The target is a peptidase A2 domain-containing protein from Leptolyngbyaceae.

Target sequence: MSSKSIYRLQRYGTLFILRAVVMGETEDSRVLRLLVDTGSSFTVLSATILREIGCQADLSTRKISIMAAGGMIQAPTLQVPSFHCLGQQVENFRAIALDLPFNPLVNGLLGVDFLDRCGAVIDIKKSEIRVQPE

Starting nanobody, numbered sequentially along the chain: QVQLQESGGGLVQAGGSLRLSCAASGSTSSIIAMGWYRQAPGKQRELVAVIFFEDTYSADSVKGRFTISRDNAKNTVYLQMDSLRPEDTAVYYCNAVTRDNLFKAYWGQGTQVTVSS

The predicted pose of the binder on its target:
């Protein structure tokens, strides 16, 4: 039985940011800065970055309705061949493809879908996240 | 709701300086980032600089020449533009981002900057 892994989060006020890696259809990879967001059911990744690694929507791509500040919007969901975050690698990871307003500094949201998968425990005071290794 | 008002644009000779200001009003406590974008005729709007808490970013084309700063007491962000070039000619837009269910962006009306050679 392996011990739990602990990862340090970058803290900005009340926000926590970490790094993840995606690898797409072109075998290119990108490092993403993701906001840890327990208020989001779904992980959101930059549509621009996903397109650059060969993951982009077409007319047949499944979309879902999400509540944004200006009301309900439709956003595509895409499968990413490889998503590595918090010491775990997930193949064919499904995420919402959407560009956030301050893209150079934050490339997406790490949602409850991933946090639940890895058994995450967020320590706000220590700015750390504990996960169960695979 | 957040309202943004830009000021400080104008005509300046190449090599000169301008300082843009953007005052935010309304629900300003929810703002997590403020920044500047610009749009030249016939081009897409591009990010110039953004301030996110203590971190700043400037586009490569303006790095070392433009500096973004903030006066928290006045909910105002500034863009100090030095060593201006004709290619900096554009409408400059202030941007603010609030944390909501997803992030929401607000835009000012824009202020024209014209750099003559």
């Amino acid at each position: 039985m392996s011990s739990k892994s602990i990862y340090r989060l970058q803290r900005y006020g009340t926000l926590f940011i970490l790094r993840a890696v995606v690898m797409g259809e072109t075998e290119d990879s990108r490092v993403l800065r993701l906001l840890v967001d327990t208020g989001s059911s779904f992980t959101v990744l930059s549509a621009t970055i996903l397109r650059e690694i060969g993951c982009q929507a077409d007319l047949s791509t499944r979309k879902i309705s999400i509540m944004a500040a200006g009301g309900m919007i439709q956003a595509p969901t895409l499968q990413v061949p490889s998503f590595h975050c918090l010491g775990q690698q997930v193949e064919n990871f499904r995420a919402i493809a959407l560009d956030l307003p301050f893209n150079p500094l934050v490339n997406g949201l790490l949602g409850v879908d991933f946090l639940d998968r890895c058994g995450a425990v967020i320590d706000i005071k220590k700015s750390e996240i504990r996960v169960q290794p695979e | 709701q957040v309202q943004l008002q830009e000021s400080g644009g104008g005509l300046v000779q190449a090599g000169g300086s301008l300082r843009l200001s953007c005052a935010a009003s309304g629900s300003t406590s929810s703002i997590i980032a403020m920044g500047w974008y610009r749009q030249a005729p016939g081009k897409q709007r591009e990010l110039v600089a953004v301030i996110f808490f203590e971190d700043t970013y400037s586009a490569d084309s303006v790095k070392g020449r433009f500096t973004i700063s903030r006066d928290n007491a006045k909910n105002t962000v500034y863009l100090q533009m030095d060593s201006l070039r004709p290619e900096d000619t554009a409408v400059y837009y202030c941007n603010a981002v609030t944390r909501d269910n997803l992030f929401k962006a607000y835009w000012g009306q824009g202020t024209q900057v014209t750099v003559s050679s």

All structures and binding effects here came from computation rather than experiment.

## Variant 1

Mutating phenylalanine 52 to glycine in the binder's CDR2 was predicted to be severely damaging. The ring had rested against the target's Tyr12, Leu15, Ile17, Phe102, Leu105 and Val106. Glycine has no side chain to cover that hydrophobic patch, which probably explains why the complex could no longer be placed reliably.

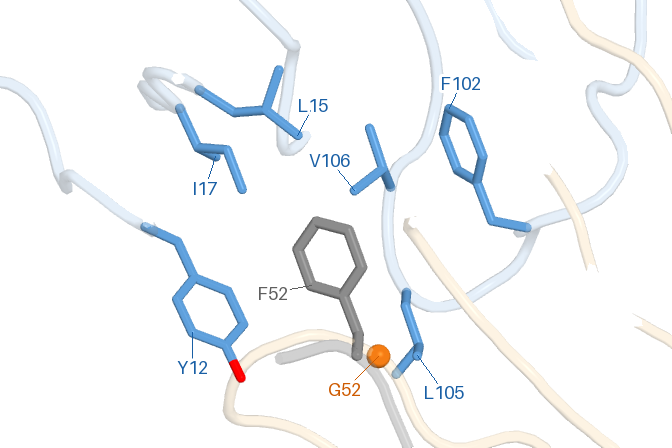
Phenylalanine 52 (gray) to glycine (orange), with target residues including Tyr12, Leu15 and Phe102 in blue. The close-ups each come from a single predicted structure, whose polar contacts are dashed; the text counts only contacts that most of the models share.

## Variant 2

Changing phenylalanine 103 to tyrosine in CDR3 left the ranking about level. The ring still met the target's Leu35, Phe102 and Leu109, and its hydroxyl hydrogen-bonded to target Asp37. Lost contacts with target Leu100 and Pro101 may have offset that bond. The parent stayed.

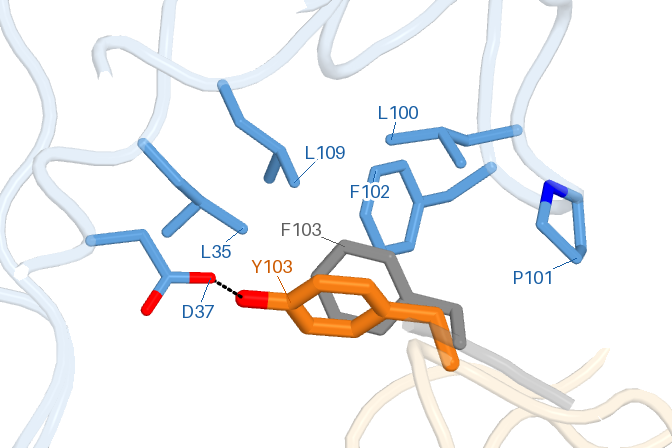
Phenylalanine 103 to tyrosine, with target Leu35, Asp37, Phe102 and Leu109.

## Variant 3

Aspartate 55 to glutamate, in CDR2, gave a better predicted binder. Glutamate kept the hydrogen bond and packing with target Tyr12 and added a salt bridge to target Arg33, presumably because its extra methylene brought the charge within reach. The binder's Phe53 also gained contact with target Gly13. This became the parent.

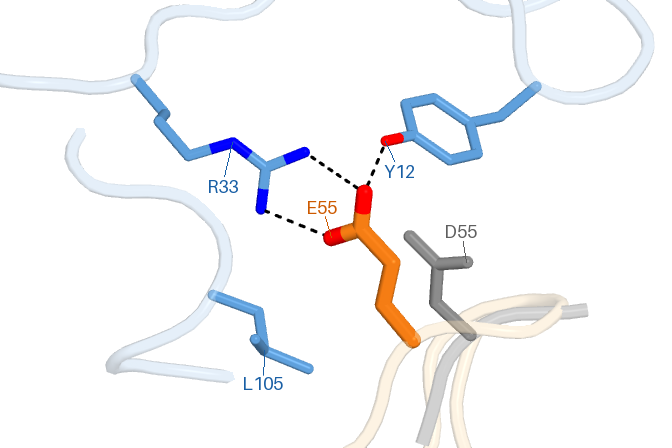
Aspartate 55 to glutamate, with target Tyr12 and Arg33.

## Variant 4

Together, serine 58 to tyrosine in CDR2 and leucine 102 to phenylalanine in CDR3 were predicted to be tolerated, without benefit. Neither residue at binder position 58 touched the target consistently. The ring at 102 kept leucine's contact with target Ala68 and also reached target Leu98. Neither mutation was kept.

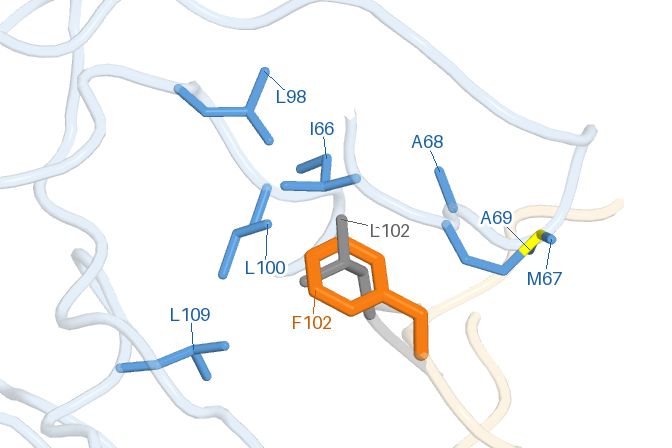
Leucine 102 to phenylalanine, with target Ala68 and Leu98.

## Variant 5

With phenylalanine 53 mutated to serine in CDR2, the nanobody ranked lower. Serine still touched target Tyr12 but no longer reached target Gly13. Glycine leaves backbone exposed for a flat ring to lie against, and losing that fit may have been the cost.

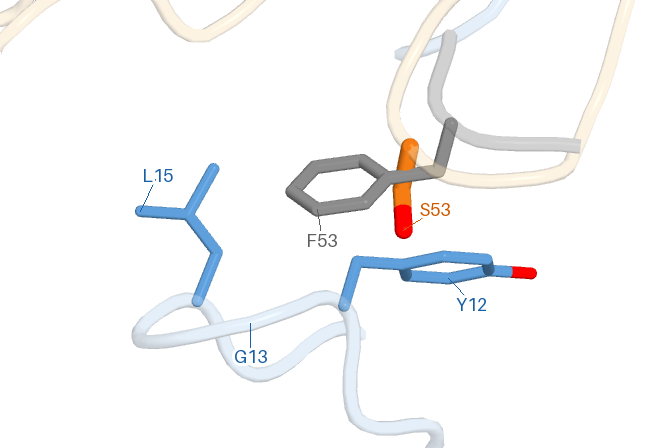
Phenylalanine 53 to serine, with target Tyr12 and Gly13.

## Variant 6

Pairing phenylalanine 52 to leucine with phenylalanine 103 to isoleucine made a poorer predicted binder. Of the broad target patch under position 52, leucine held only Leu105. Isoleucine at 103 kept the target's Phe102 and Leu109 but lost Leu100 and Pro101. Packing thinned at both sites, so the drop could not be assigned to either alone.

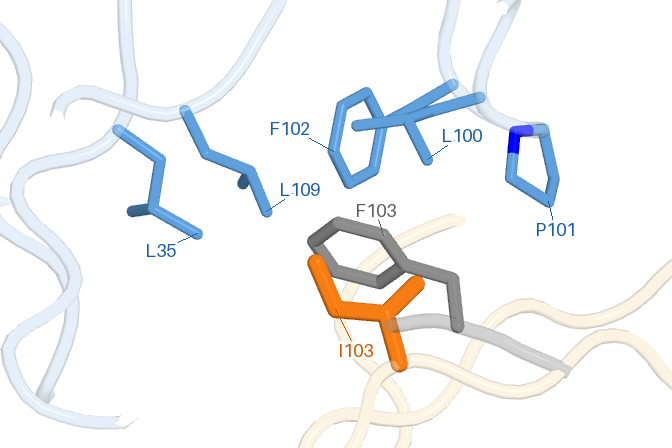
Phenylalanine 103 to isoleucine, with target Leu100, Pro101, Phe102 and Leu109.

## Variant 7

Threonine 56 to tyrosine in CDR2, combined with phenylalanine 103 to leucine, ranked far higher. Position 56 only grazed target Leu105 before and after. Leucine at 103 gave up the ring's contact with target Phe102 and lightly brushed the target's Ile66, Ala68, Leu100, Pro101 and Leu109.

Other contacts shifted too. Binder Val50 gained target Phe102, and binder Asn101 gained target Ala69. Binder Arg99 traded its salt bridge with target Asp37 for packing on target Leu15, while binder Leu102 and Lys104 left target Ala68 and Ala69, respectively. CDR3 may have settled into a better fit, but the contacts did not clearly explain so large a gain or show which mutation caused it. Both entered the parent.

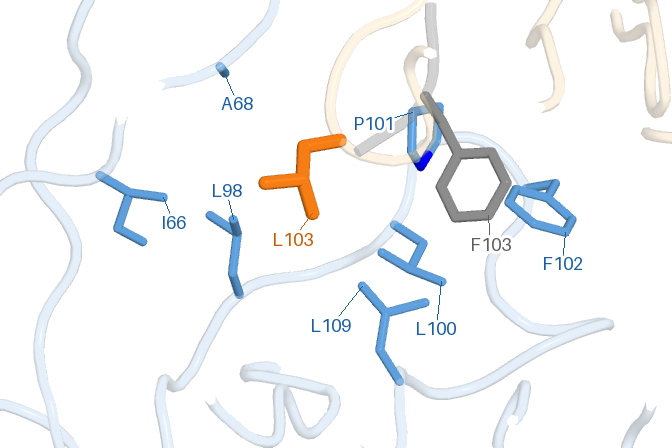
Phenylalanine 103 to leucine, with target Ile66, Ala68, Leu100, Pro101 and Leu109.

## Variant 8

By the model, mutating leucine 102 to aspartate made the nanobody far less likely to bind. In the parent, this leucine now sat against the target's Leu35 and Leu109, whereas the mutant had no dependable binding arrangement. Burying a carboxylate against hydrocarbon side chains costs it its water without supplying a partner, a likely reason for the drop.

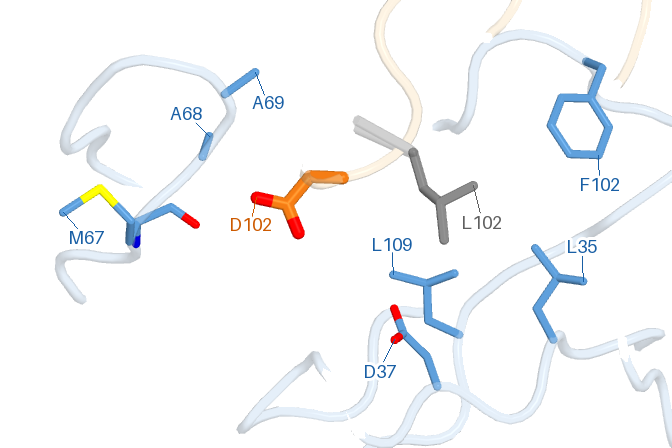
Leucine 102 to aspartate, with target Leu35, Asp37 and Leu109.

## Variant 9

Lysine 104 to tryptophan, in CDR3, was predicted to be advantageous. Lysine had only skimmed the target's Gly70 and Pro101. Tryptophan packed against target Gly70, and binder Leu103 gained target Leu98. The benefit could have come from that packing or from removing a charge with no partner on the target. This variant became the parent.

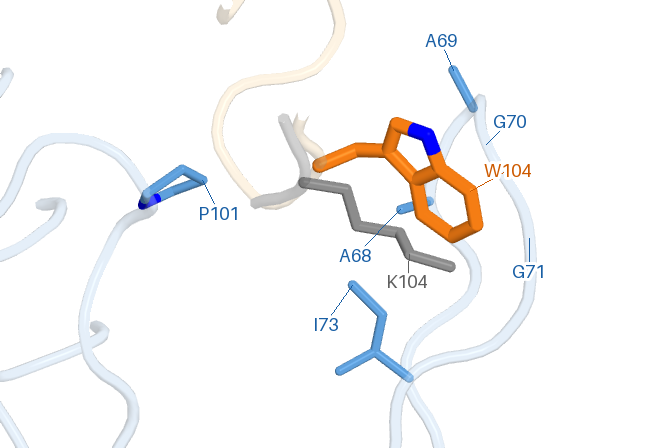
Lysine 104 to tryptophan, with target Gly70 and Pro101.

## Variant 10

On its own, phenylalanine 52 to leucine was predicted to bind much more weakly. Leucine made only glancing contact with the target's Leu15, Leu105 and Val106, and lost Tyr12, Ile17 and Phe102. Binder Phe53 picked up target Leu15, but that did not compensate. The patch apparently needed the breadth of a ring as well as hydrophobicity.

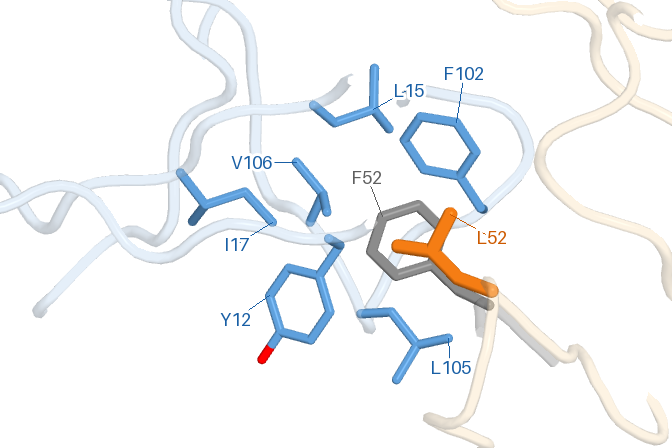
Phenylalanine 52 to leucine, with target Tyr12, Leu15, Ile17, Phe102, Leu105 and Val106.

## Variant 11

A variant with glutamate 55 to arginine and, in CDR3, valine 97 to isoleucine ranked far lower. Arginine lost the hydrogen bond to target Tyr12 and replaced the salt bridge with a positive charge beside target Arg33. Isoleucine touched the target's Pro101 and Phe102, as valine had. Charge repulsion was the more plausible cause, although the mutations were not tested separately.

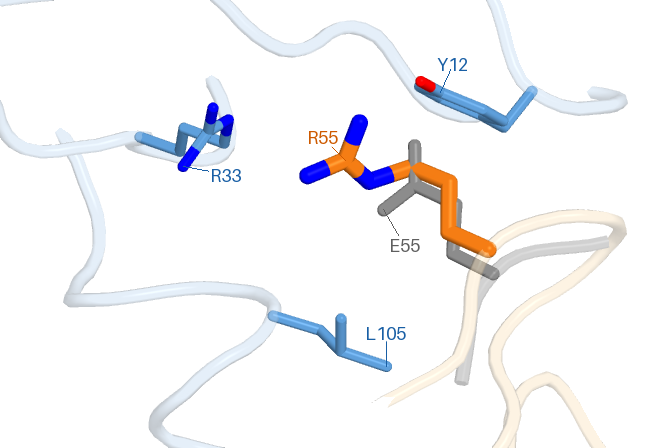
Glutamate 55 to arginine, with target Tyr12 and Arg33.

## Variant 12

Asparagine 95 to tyrosine, at the base of CDR3, was predicted to be neutral. Asparagine had scarcely reached target Pro101, while tyrosine packed against it and hydrogen-bonded to its backbone. However, the binder's framework Tyr37 lost its own bond to that backbone, so one tyrosine seemingly just displaced the other. The parent was unchanged.

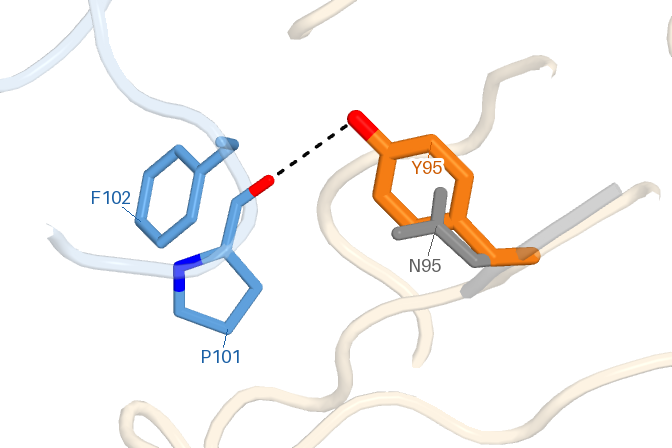
Asparagine 95 to tyrosine, with target Pro101 and Phe102.

## Variant 13

Mutating phenylalanine 53 to leucine produced a much poorer predicted binder. Like serine, leucine kept target Tyr12 and lost target Gly13. The neighboring binder Phe52 also lost its contact with target Tyr12. A branched hydrophobic side chain seemed unable to stand in for the flat ring.

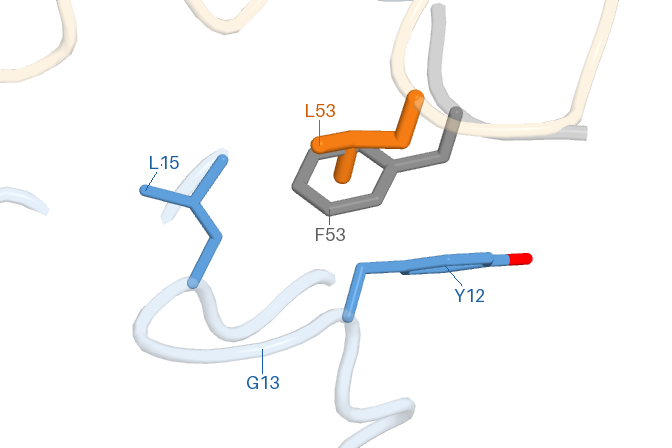
Phenylalanine 53 to leucine, with target Tyr12 and Gly13.

## Variant 14

Valine 97 to serine ranked about the same as the parent and was not kept. Serine retained target Phe102 and let go of target Pro101, while binder Trp104 gained target Ile73. Despite facing hydrophobic residues, this position appeared not to require a hydrophobic side chain.

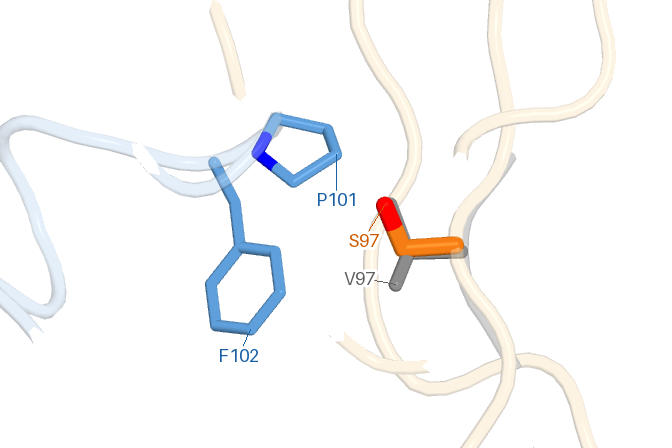
Valine 97 to serine, with target Pro101 and Phe102.

## Variant 15

Changing tryptophan 104 to asparagine was predicted to be tolerated, with little change in rank. Packing on target Gly70 gave way to faint contacts with the target's Ala68, Gly70, Ile73 and Pro101. Since a small neutral residue did about as well, the earlier gain may have owed more to removing lysine than to adding a ring. The parent kept Trp104.

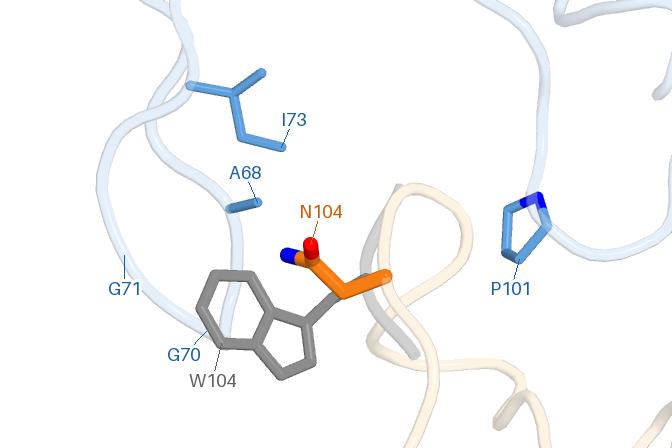
Tryptophan 104 to asparagine, with target Ala68, Gly70, Ile73 and Pro101.

## Variant 16

Alanine 33 to threonine in CDR1, together with tyrosine 56 to threonine, was predicted to bind more weakly. Position 33 still touched target Phe102, and 56 still grazed target Leu105. Elsewhere, binder Phe52 lost target Phe102 and binder Leu103 lost target Leu98. The bulkier residue at 33 may have disturbed the packing, or Tyr56 may have been helping indirectly.

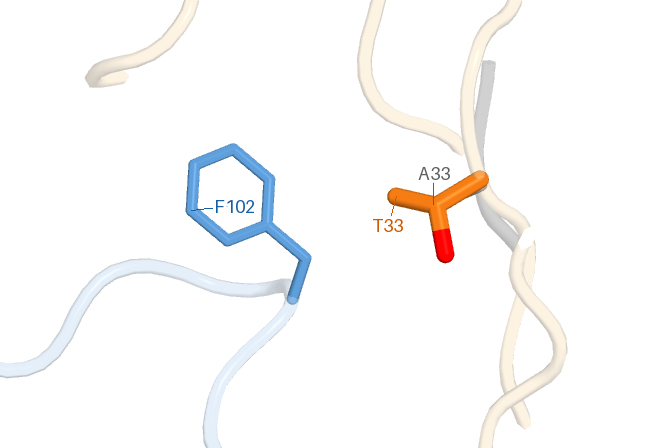
Alanine 33 to threonine, with target Phe102.

## Variant 17

The combination of tyrosine 56 to leucine and leucine 103 to phenylalanine ranked lower. Position 56 remained at the fringe of target Leu105. The ring at 103 kept leucine's contacts with the target's Ile66 and Leu98 and added Ala68, Ile73, Leu100 and Leu109. In CDR2, though, binder Val50 lost target Phe102 and binder Phe52 lost target Leu105. Extra packing in one loop may have come at the other's expense, though either mutation could have been responsible.

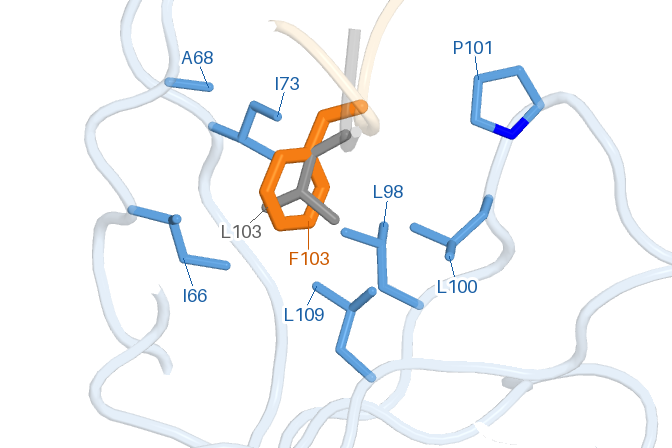
Leucine 103 to phenylalanine, with target Ile66, Ile73, Leu98, Leu100 and Leu109.

## Variant 18

Phenylalanine 53 to alanine was predicted to be strongly damaging. Alanine touched target Tyr12 but missed target Gly13, and binder Leu103 lost target Leu98. Every replacement at 53 had now lost Gly13 and ranked lower, suggesting that the ring's reach mattered.

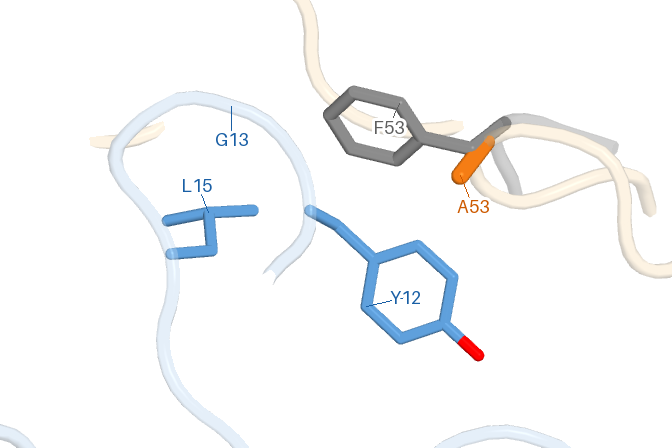
Phenylalanine 53 to alanine, with target Tyr12 and Gly13.

## What the predictions favored

The best design was variant 9, which ranked far above the start and had a confidently modelled interface. It carried aspartate 55 to glutamate, threonine 56 to tyrosine, phenylalanine 103 to leucine and lysine 104 to tryptophan.

Final sequence: QVQLQESGGGLVQAGGSLRLSCAASGSTSSIIAMGWYRQAPGKQRELVAVIFFEEYYSADSVKGRFTISRDNAKNTVYLQMDSLRPEDTAVYYCNAVTRDNLLWAYWGQGTQVTVSS

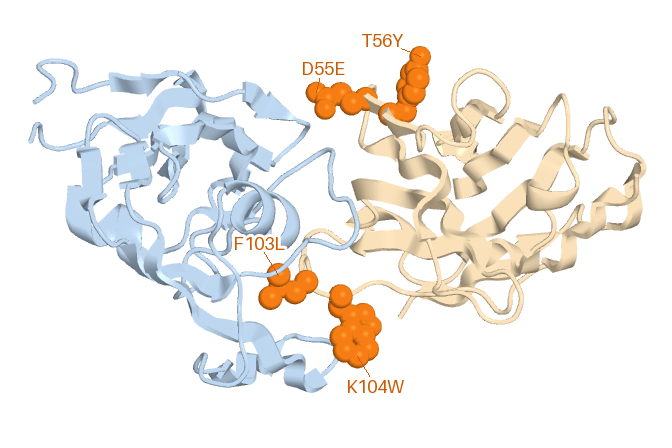
The final complex, with the target pale blue, the binder pale orange and the side chains that differ from the start as orange spheres.

In CDR2, the predictions favored aromatic rings at 52, covering the target patch around Leu15, Phe102 and Leu105, and at 53, lying against target Tyr12 and Gly13. They also favored an acid at 55 long enough to reach target Arg33. In CDR3, they favored a hydrophobic residue at 102 against target Leu35 and Leu109. Leucine at 103, beside target Ile66 and Leu98, was favored along with tyrosine at 56, although their effects were never separated.

Binder positions 95 and 97 were more forgiving, and both neutral residues tried at 104 served about equally. The predictions argued against losing either ring at 52 or 53, placing aspartate at 102, keeping lysine at 104 and, probably, putting a positive charge beside target Arg33.